Client: Which surface of the target does this nanobody cover?

Consultant: Mostly the exposed side of several beta strands in a bacterial DUF4440 domain-containing protein, a surface that mixes hydrophobic and charged side chains. The structures and outcomes here are all model predictions, with no experimental test behind them.

Client: Here are the sequences, each numbered sequentially rather than by an antibody scheme.

Target: MRLRVLEHQEDTEQTVRISGDTAVVTAKLWEKGIENGEPFDYTVWFSDTYVRTPAGWRYVFGQSSLPLPKSAQ

Starting nanobody: QVQLVESGGGLVQAGGSLRLSCAASGRISSRSTFAWFRQAPGKEREFVAAVGPLGDTTYADSVKGRFTISRDNAKNTVFLQMNSLKPEDTAVYYCAAGITRGGLLGEENYAYWGQGTQVTVSS

The two are predicted to dock like this:
Amino acid sequence: MRLRVLEHQEDTEQTVRISGDTAVVTAKLWEKGIENGEPFDYTVWFSDTYVRTPAGWRYVFGQSSLPLPKSAQ
Amino acid sequence: QVQLVESGGGLVQAGGSLRLSCAASGRISSRSTFAWFRQAPGKEREFVAAVGPLGDTTYADSVKGRFTISRDNAKNTVFLQMNSLKPEDTAVYYCAAGITRGGLLGEENYAYWGQGTQVTVSS
């Protein structure tokens, strides 16, 4: 059974950095929804890392921050 | 609001092919991942394939080599080419979209969902 339902997402302050065969995508991500019956509404920074292979780009790693304070959102 | 609408489902004999389409409307981030999930009767919804913002693809083991996901960013449309279909592929197929932050396989990581299209593969 699903315990987390996303209702809205929006990203801003997006960057893509490519170094050789590695790409890192970062952005500020606003998410809103319900988790275990409780509403959530927060913003995080996230980064996703990709590598270029002969078959194309492949996702290899990602990380997000803890929720940002309201003043930084 | 983002809306996703699937099409292309139907009845097909085993060994046959179908191509599913998913048209996205509304404001959708260029960083979105699109995915297909499917749900067979009496089973949990399962991941099928995803295509990320760099064209990066990921497939469930059960469909590798038979299914191909692609996207046309100019038309905000995602496709699933399904070849060598088996009766086990019978399911409702759902299109999903979201900024997954690397969590491609879990349906909880996708904010937007279509209503589904039925695929039935007869033996």

How do they meet?

Consultant: The binder's CDR1 lies by target D11, Q14 and V25, and its CDR2 rests on target Y50 and W57. CDR3 runs along target Q9, reaches L29 and F46, and forms salt bridges with E31 and R2. Each step is compared with the working design, the best so far.

Client: What does E108D do in CDR3?

Consultant: The predicted effect is neutral, so it is not kept. The shorter acid still packs on target R4, and adds a hydrogen bond to its backbone and a salt bridge with target R2. Binder R31 meanwhile loses its hydrogen bond to target Q14, which may offset those gains.

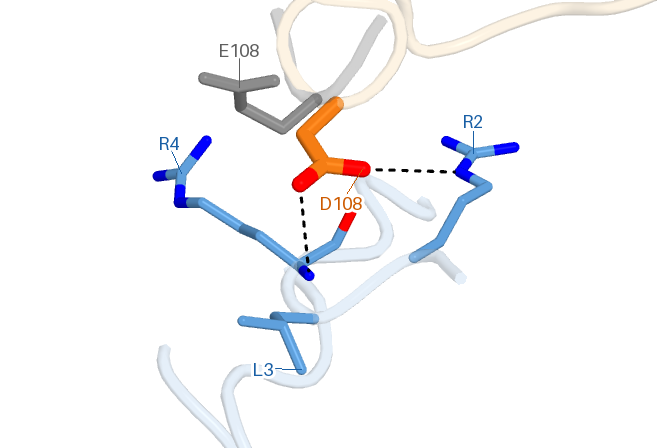
E108D beside target R2, L3 and R4, with the old side chain gray, the new one orange and target residues blue. These views use one predicted model apiece and draw its polar contacts as dashes; some don't hold up in repeat predictions, and the text doesn't count them.

Client: And D56W/G98N, in CDR2 and CDR3?

Consultant: The predicted effect is negative, and the pair is dropped. Binder D56 had rested on target Y50 and W57, while G98 grazed target Q9. The variant has no reliable docked position, so its contacts cannot be read. Both substitutions add bulk, but neither can be singled out.

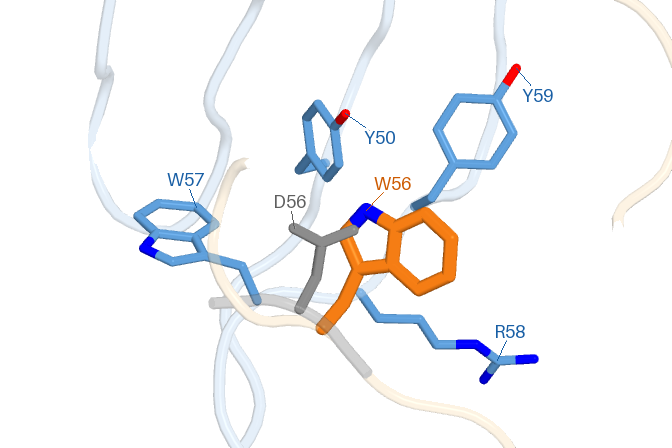
D56W with target Y50, W57, R58 and Y59.

Client: What about Y110F in CDR3?

Consultant: Here the predicted effect is positive, and F110 enters the working design. Tyrosine only brushed target L6, and phenylalanine just brushes L6 and Q9. Elsewhere, binder I99 gains packing on target E10, R101 a hydrogen bond to target Y42, and A111 a backbone hydrogen bond to target Q9. Removing the hydroxyl may let the loop settle better.

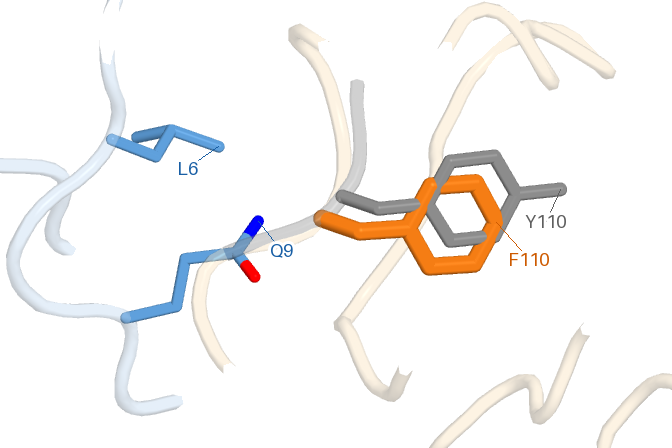
Y110F near target L6 and Q9.

Client: How does P53A fare in CDR2?

Consultant: It has a negative predicted effect, so proline stays. Its light touch on target Y50 disappears with alanine, although binder R101 gains packing on target S64. So small a contact explains little, and the proline ring may matter more for shaping CDR2.

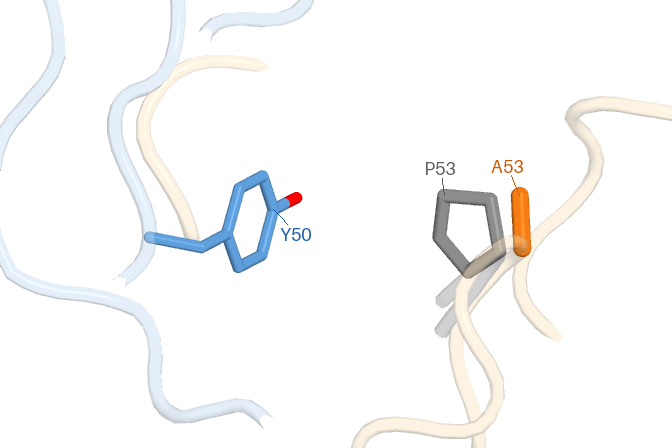
P53A near target Y50.

Client: And E107P in CDR3?

Consultant: The prediction is neutral, and it is set aside. Binder E107 paired with target R2 at the start, but has no persistent contact in the working design. Neither does proline, so the charge appears dispensable.

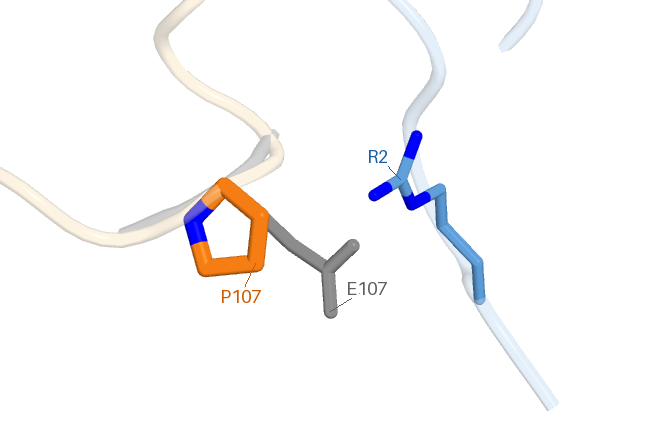
E107P with target R2.

Client: What happens with R101K in CDR3?

Consultant: The predicted effect is negative, and arginine remains. Lysine preserves the salt bridge with target E31 and the packing on L29, V44 and F46, and both residues sit near the like charge of target R4. But the hydrogen bonds to target Y42 and S64 go, as does binder A111's backbone bond to target Q9. Arginine's broad guanidinium group probably serves several partners in a way a single amine cannot.

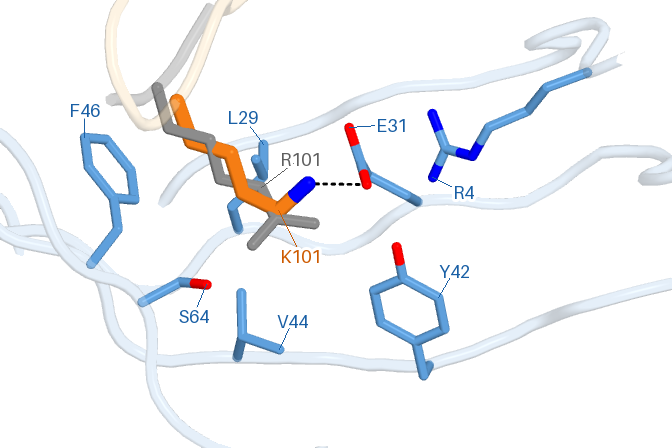
R101K among target R4, L29, E31, Y42, V44, F46 and S64.

Client: What about R31L in CDR1?

Consultant: Its predicted effect is positive, so L31 is carried forward. In the working design arginine packed only on target Q14, whereas leucine also reaches V25. A compact hydrophobic side chain plausibly suits that valine better than a charged one. The gain comes even though the contacts that binder I99, R101 and A111 picked up with Y110F are lost.

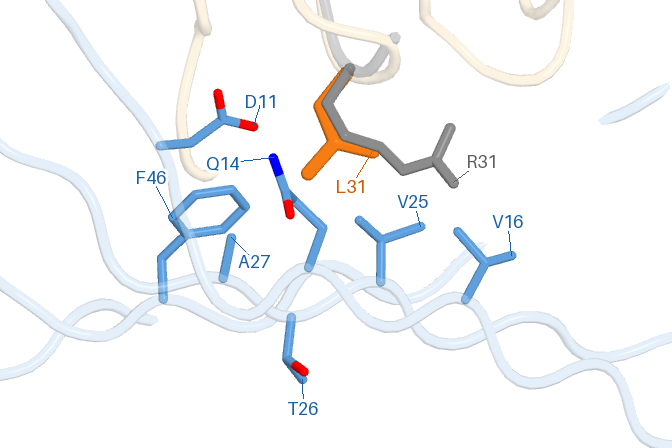
R31L with target D11, Q14, V25 and neighboring residues.

Client: And G98S/A111G, both in CDR3?

Consultant: Together they are predicted to be neutral, and neither is kept. Serine turns a glancing contact with target Q9 into a hydrogen bond. Losing the alanine methyl group, however, reduces packing on target L6 and Q9 to a faint touch on L6. The changes may cancel.

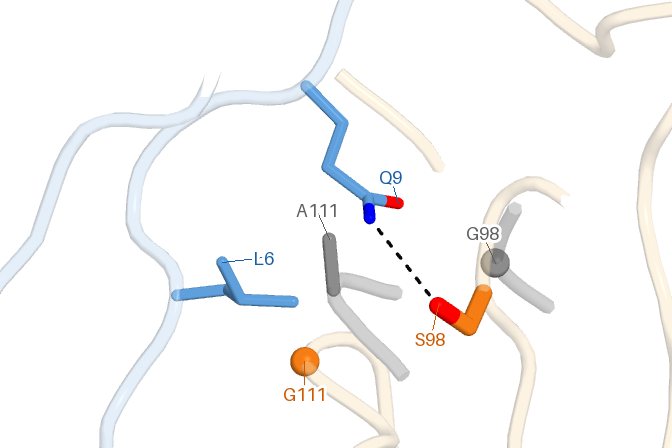
G98S/A111G beside target L6 and Q9.

Client: What does T100P/E107P do in the same loop?

Consultant: The predicted effect is positive, and both prolines join the working design. Binder T100 only skimmed target D48, and neither proline holds a lasting contact, but the backbone of binder G103 gains a hydrogen bond to target Y59. Proline restricts the backbone and may favor the bound shape of CDR3. E107P alone was neutral in an earlier design, which hints at T100P, though that substitution never appears alone.

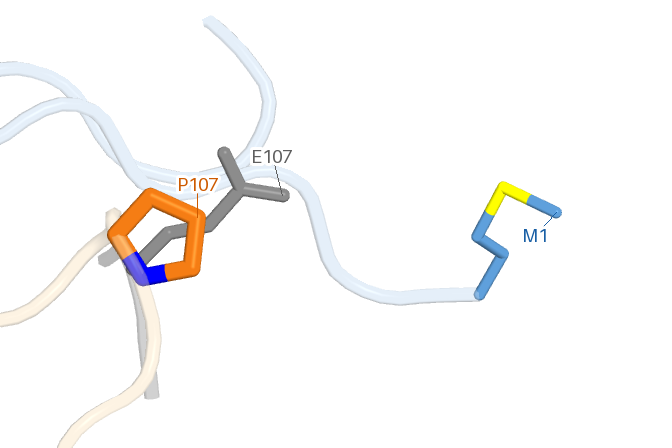
E107P with target M1.

Client: How about I28T in CDR1?

Consultant: That gives a negative predicted effect and is discarded. Neither residue contacts the target consistently, yet the neighbors change. Binder S29 loses its hydrogen bond to target D11, and L31 leaves target Q14 and V25. A new backbone bond from binder S30 to target D11 does not make up for it, nor does packing of binder L54 on target V25 and I99 on target Q9. Isoleucine may help hold CDR1 in position.

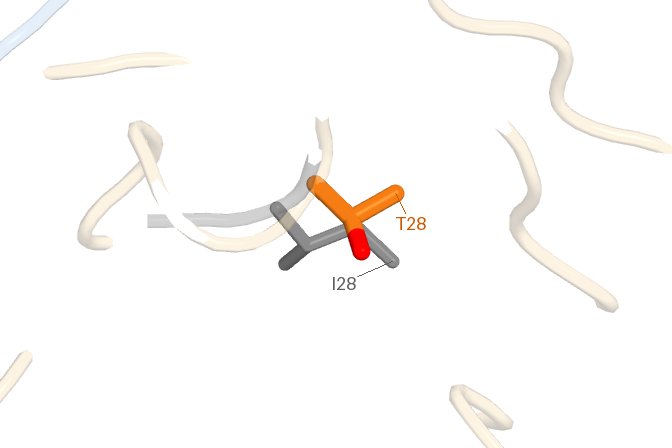
I28T, with no target residue close enough to be drawn.

Client: And D56R in CDR2?

Consultant: The predicted effect is strongly negative, so D56 stays. Aspartate packed on target Y50 and W57, while arginine instead hydrogen-bonds to the W57 backbone and lies against target R58. Binder R101 gains packing on target D48, but I99 leaves target F46 and G103 loses its bond to target Y59. A long, positively charged side chain beside another arginine may disturb the fit well beyond CDR2.

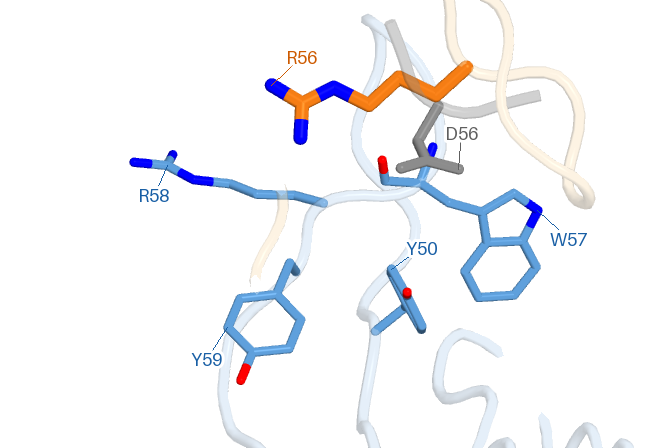
D56R with target Y50, W57, R58 and Y59.

Client: What about Y112L at the end of CDR3?

Consultant: It comes out neutral in the predictions, and tyrosine is retained. Leucine gives up the hydrogen bonds to target H8 and the Q9 backbone, and binder R27 loses its salt bridge with target E10. These polar contacts seem to add little, perhaps because water can replace them.

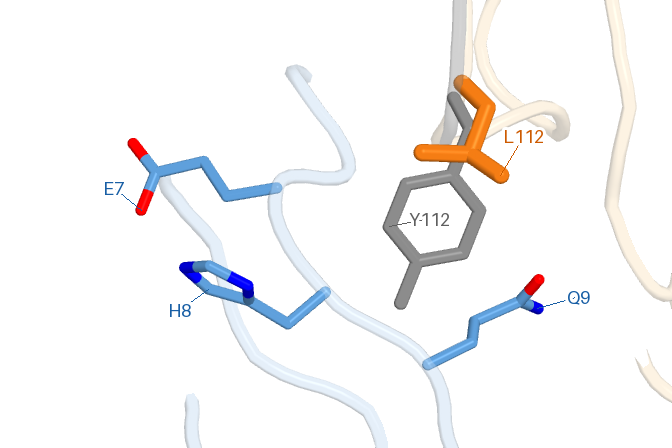
Y112L beside target E7, H8 and Q9.

Client: And P53L/G103Y, in CDR2 and CDR3?

Consultant: For this pair the predicted effect is negative, and both are dropped. Leucine packs on target V25 instead of brushing Y50, and tyrosine packs on target Y59 and hydrogen-bonds to its backbone. Binder L31 also gains target D11, and R101 gains target D48. However, binder D56 loses target Y50 and R101 loses target L29, so the new packing may come at the expense of a better arrangement.

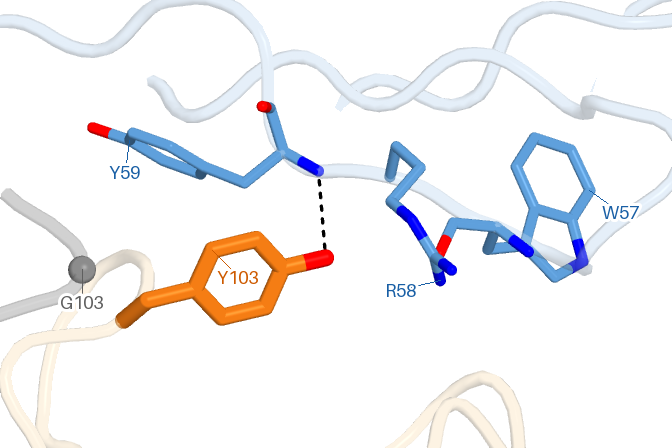
G103Y with target W57, R58 and Y59.

Client: What does S32W do in CDR1?

Consultant: The predicted effect is positive, and W32 goes into the working design. Serine had no stable contact, whereas tryptophan hydrogen-bonds to target D11, presumably because its indole NH can reach where the short hydroxyl could not. Binder P53 also now packs on target Y50.

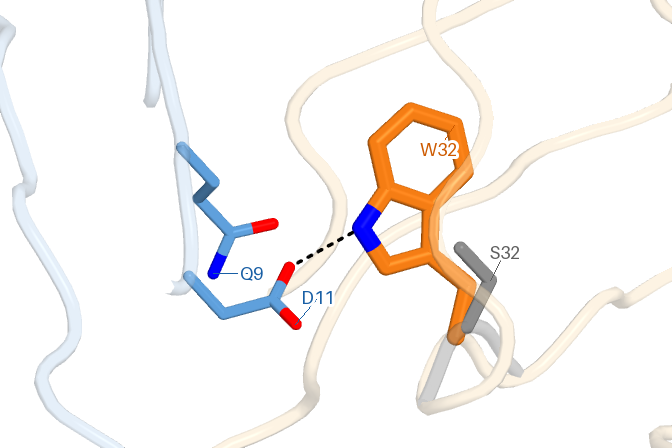
S32W near target Q9 and D11.

Client: And S29G nearby?

Consultant: The predicted effect is neutral, so serine stays. Its hydrogen bond to target D11 dwindles to a slight touch. Binder Y112 gains packing on target H8, while P53 loses packing on target Y50 and R101 on target E31. With W32 also engaging that aspartate, the serine's bond may be expendable.

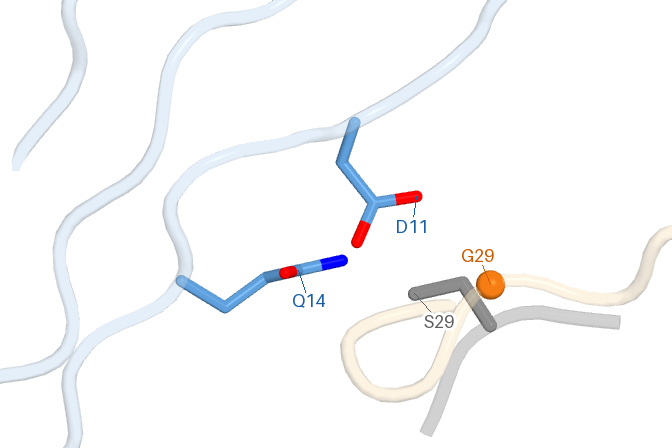
S29G beside target D11 and Q14.

Client: How does L54S/I99L fare, in CDR2 and CDR3?

Consultant: Its predicted effect is negative, and it is not adopted. Binder L54 packed on target Y50 and W57, but serine scarcely reaches W57. Binder P53 and D56 also lose their aromatic packing, with D56 shifting to target G56 and the W57 backbone. L99 keeps isoleucine's contacts with target Q9, D11 and F46 but loses L29, while binder R101 gains target F46. Poorer hydrophobic coverage is a plausible cause, and either substitution could contribute.

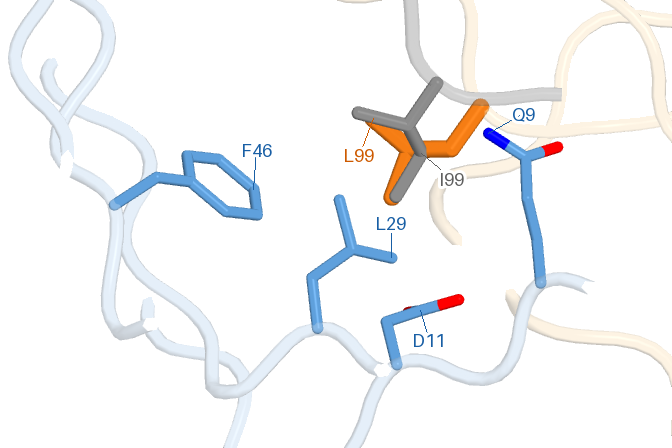
I99L with target Q9, D11, L29 and F46.

Client: What about R27S/G103Y, in CDR1 and CDR3?

Consultant: The pair is neutral in the predictions and is left out. Serine gives up the salt bridge with target E10. Tyrosine packs on target Y59, but the backbone hydrogen bonds from binder G102 and G103 to that residue vanish, as does R101's packing on target E31. Since G103Y is tolerated here, P53L is the likelier problem in the earlier pair, though the backgrounds differ.

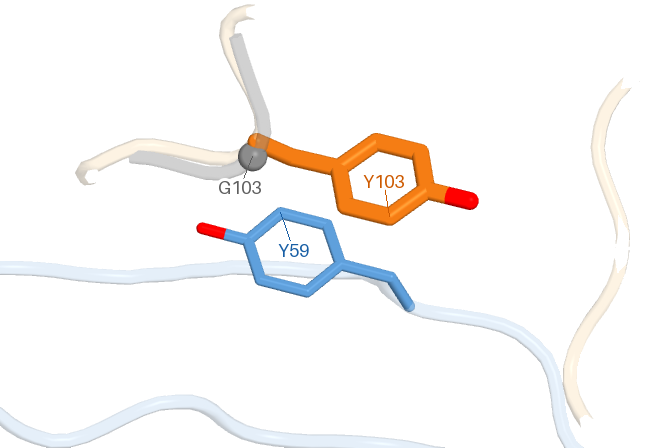
G103Y beside target Y59.

Client: Which design is best overall?

Consultant: The one carrying R31L/S32W/T100P/E107P/Y110F. It is predicted to be far better than the start, and its interface is modelled with confidence.

Final nanobody: QVQLVESGGGLVQAGGSLRLSCAASGRISSLWTFAWFRQAPGKEREFVAAVGPLGDTTYADSVKGRFTISRDNAKNTVFLQMNSLKPEDTAVYYCAAGIPRGGLLGPENFAYWGQGTQVTVSS

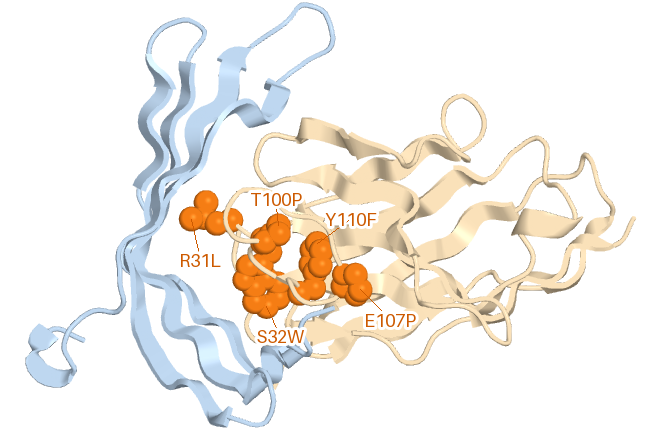
The final complex, with the target pale blue, the binder pale orange and the side chains that differ from the start as orange spheres.

Client: So what does this target want from a binder?

Consultant: In CDR1, the predictions favor hydrophobic L31 against target Q14 and V25, a long-reaching hydrogen-bond donor such as W32 for target D11, and I28 in support. In CDR2, they favor P53, hydrophobic L54 and small, acidic D56 over target Y50 and W57. In CDR3, they favor I99 on target L29 and F46, and R101 engaging target E31, Y42 and S64. F110 and the P100/P107 pair seem to help indirectly, through loop shape.

The predictions argue against replacing binder P53, putting threonine at 28 or lysine at 101, and especially against arginine at 56. They also caution against trimming L54 or adding bulk at 56 and 98, though that evidence comes from paired substitutions. The polar contacts of binder R27, S29 and Y112 look negotiable, and extra contacts offer little predicted benefit when they displace established ones.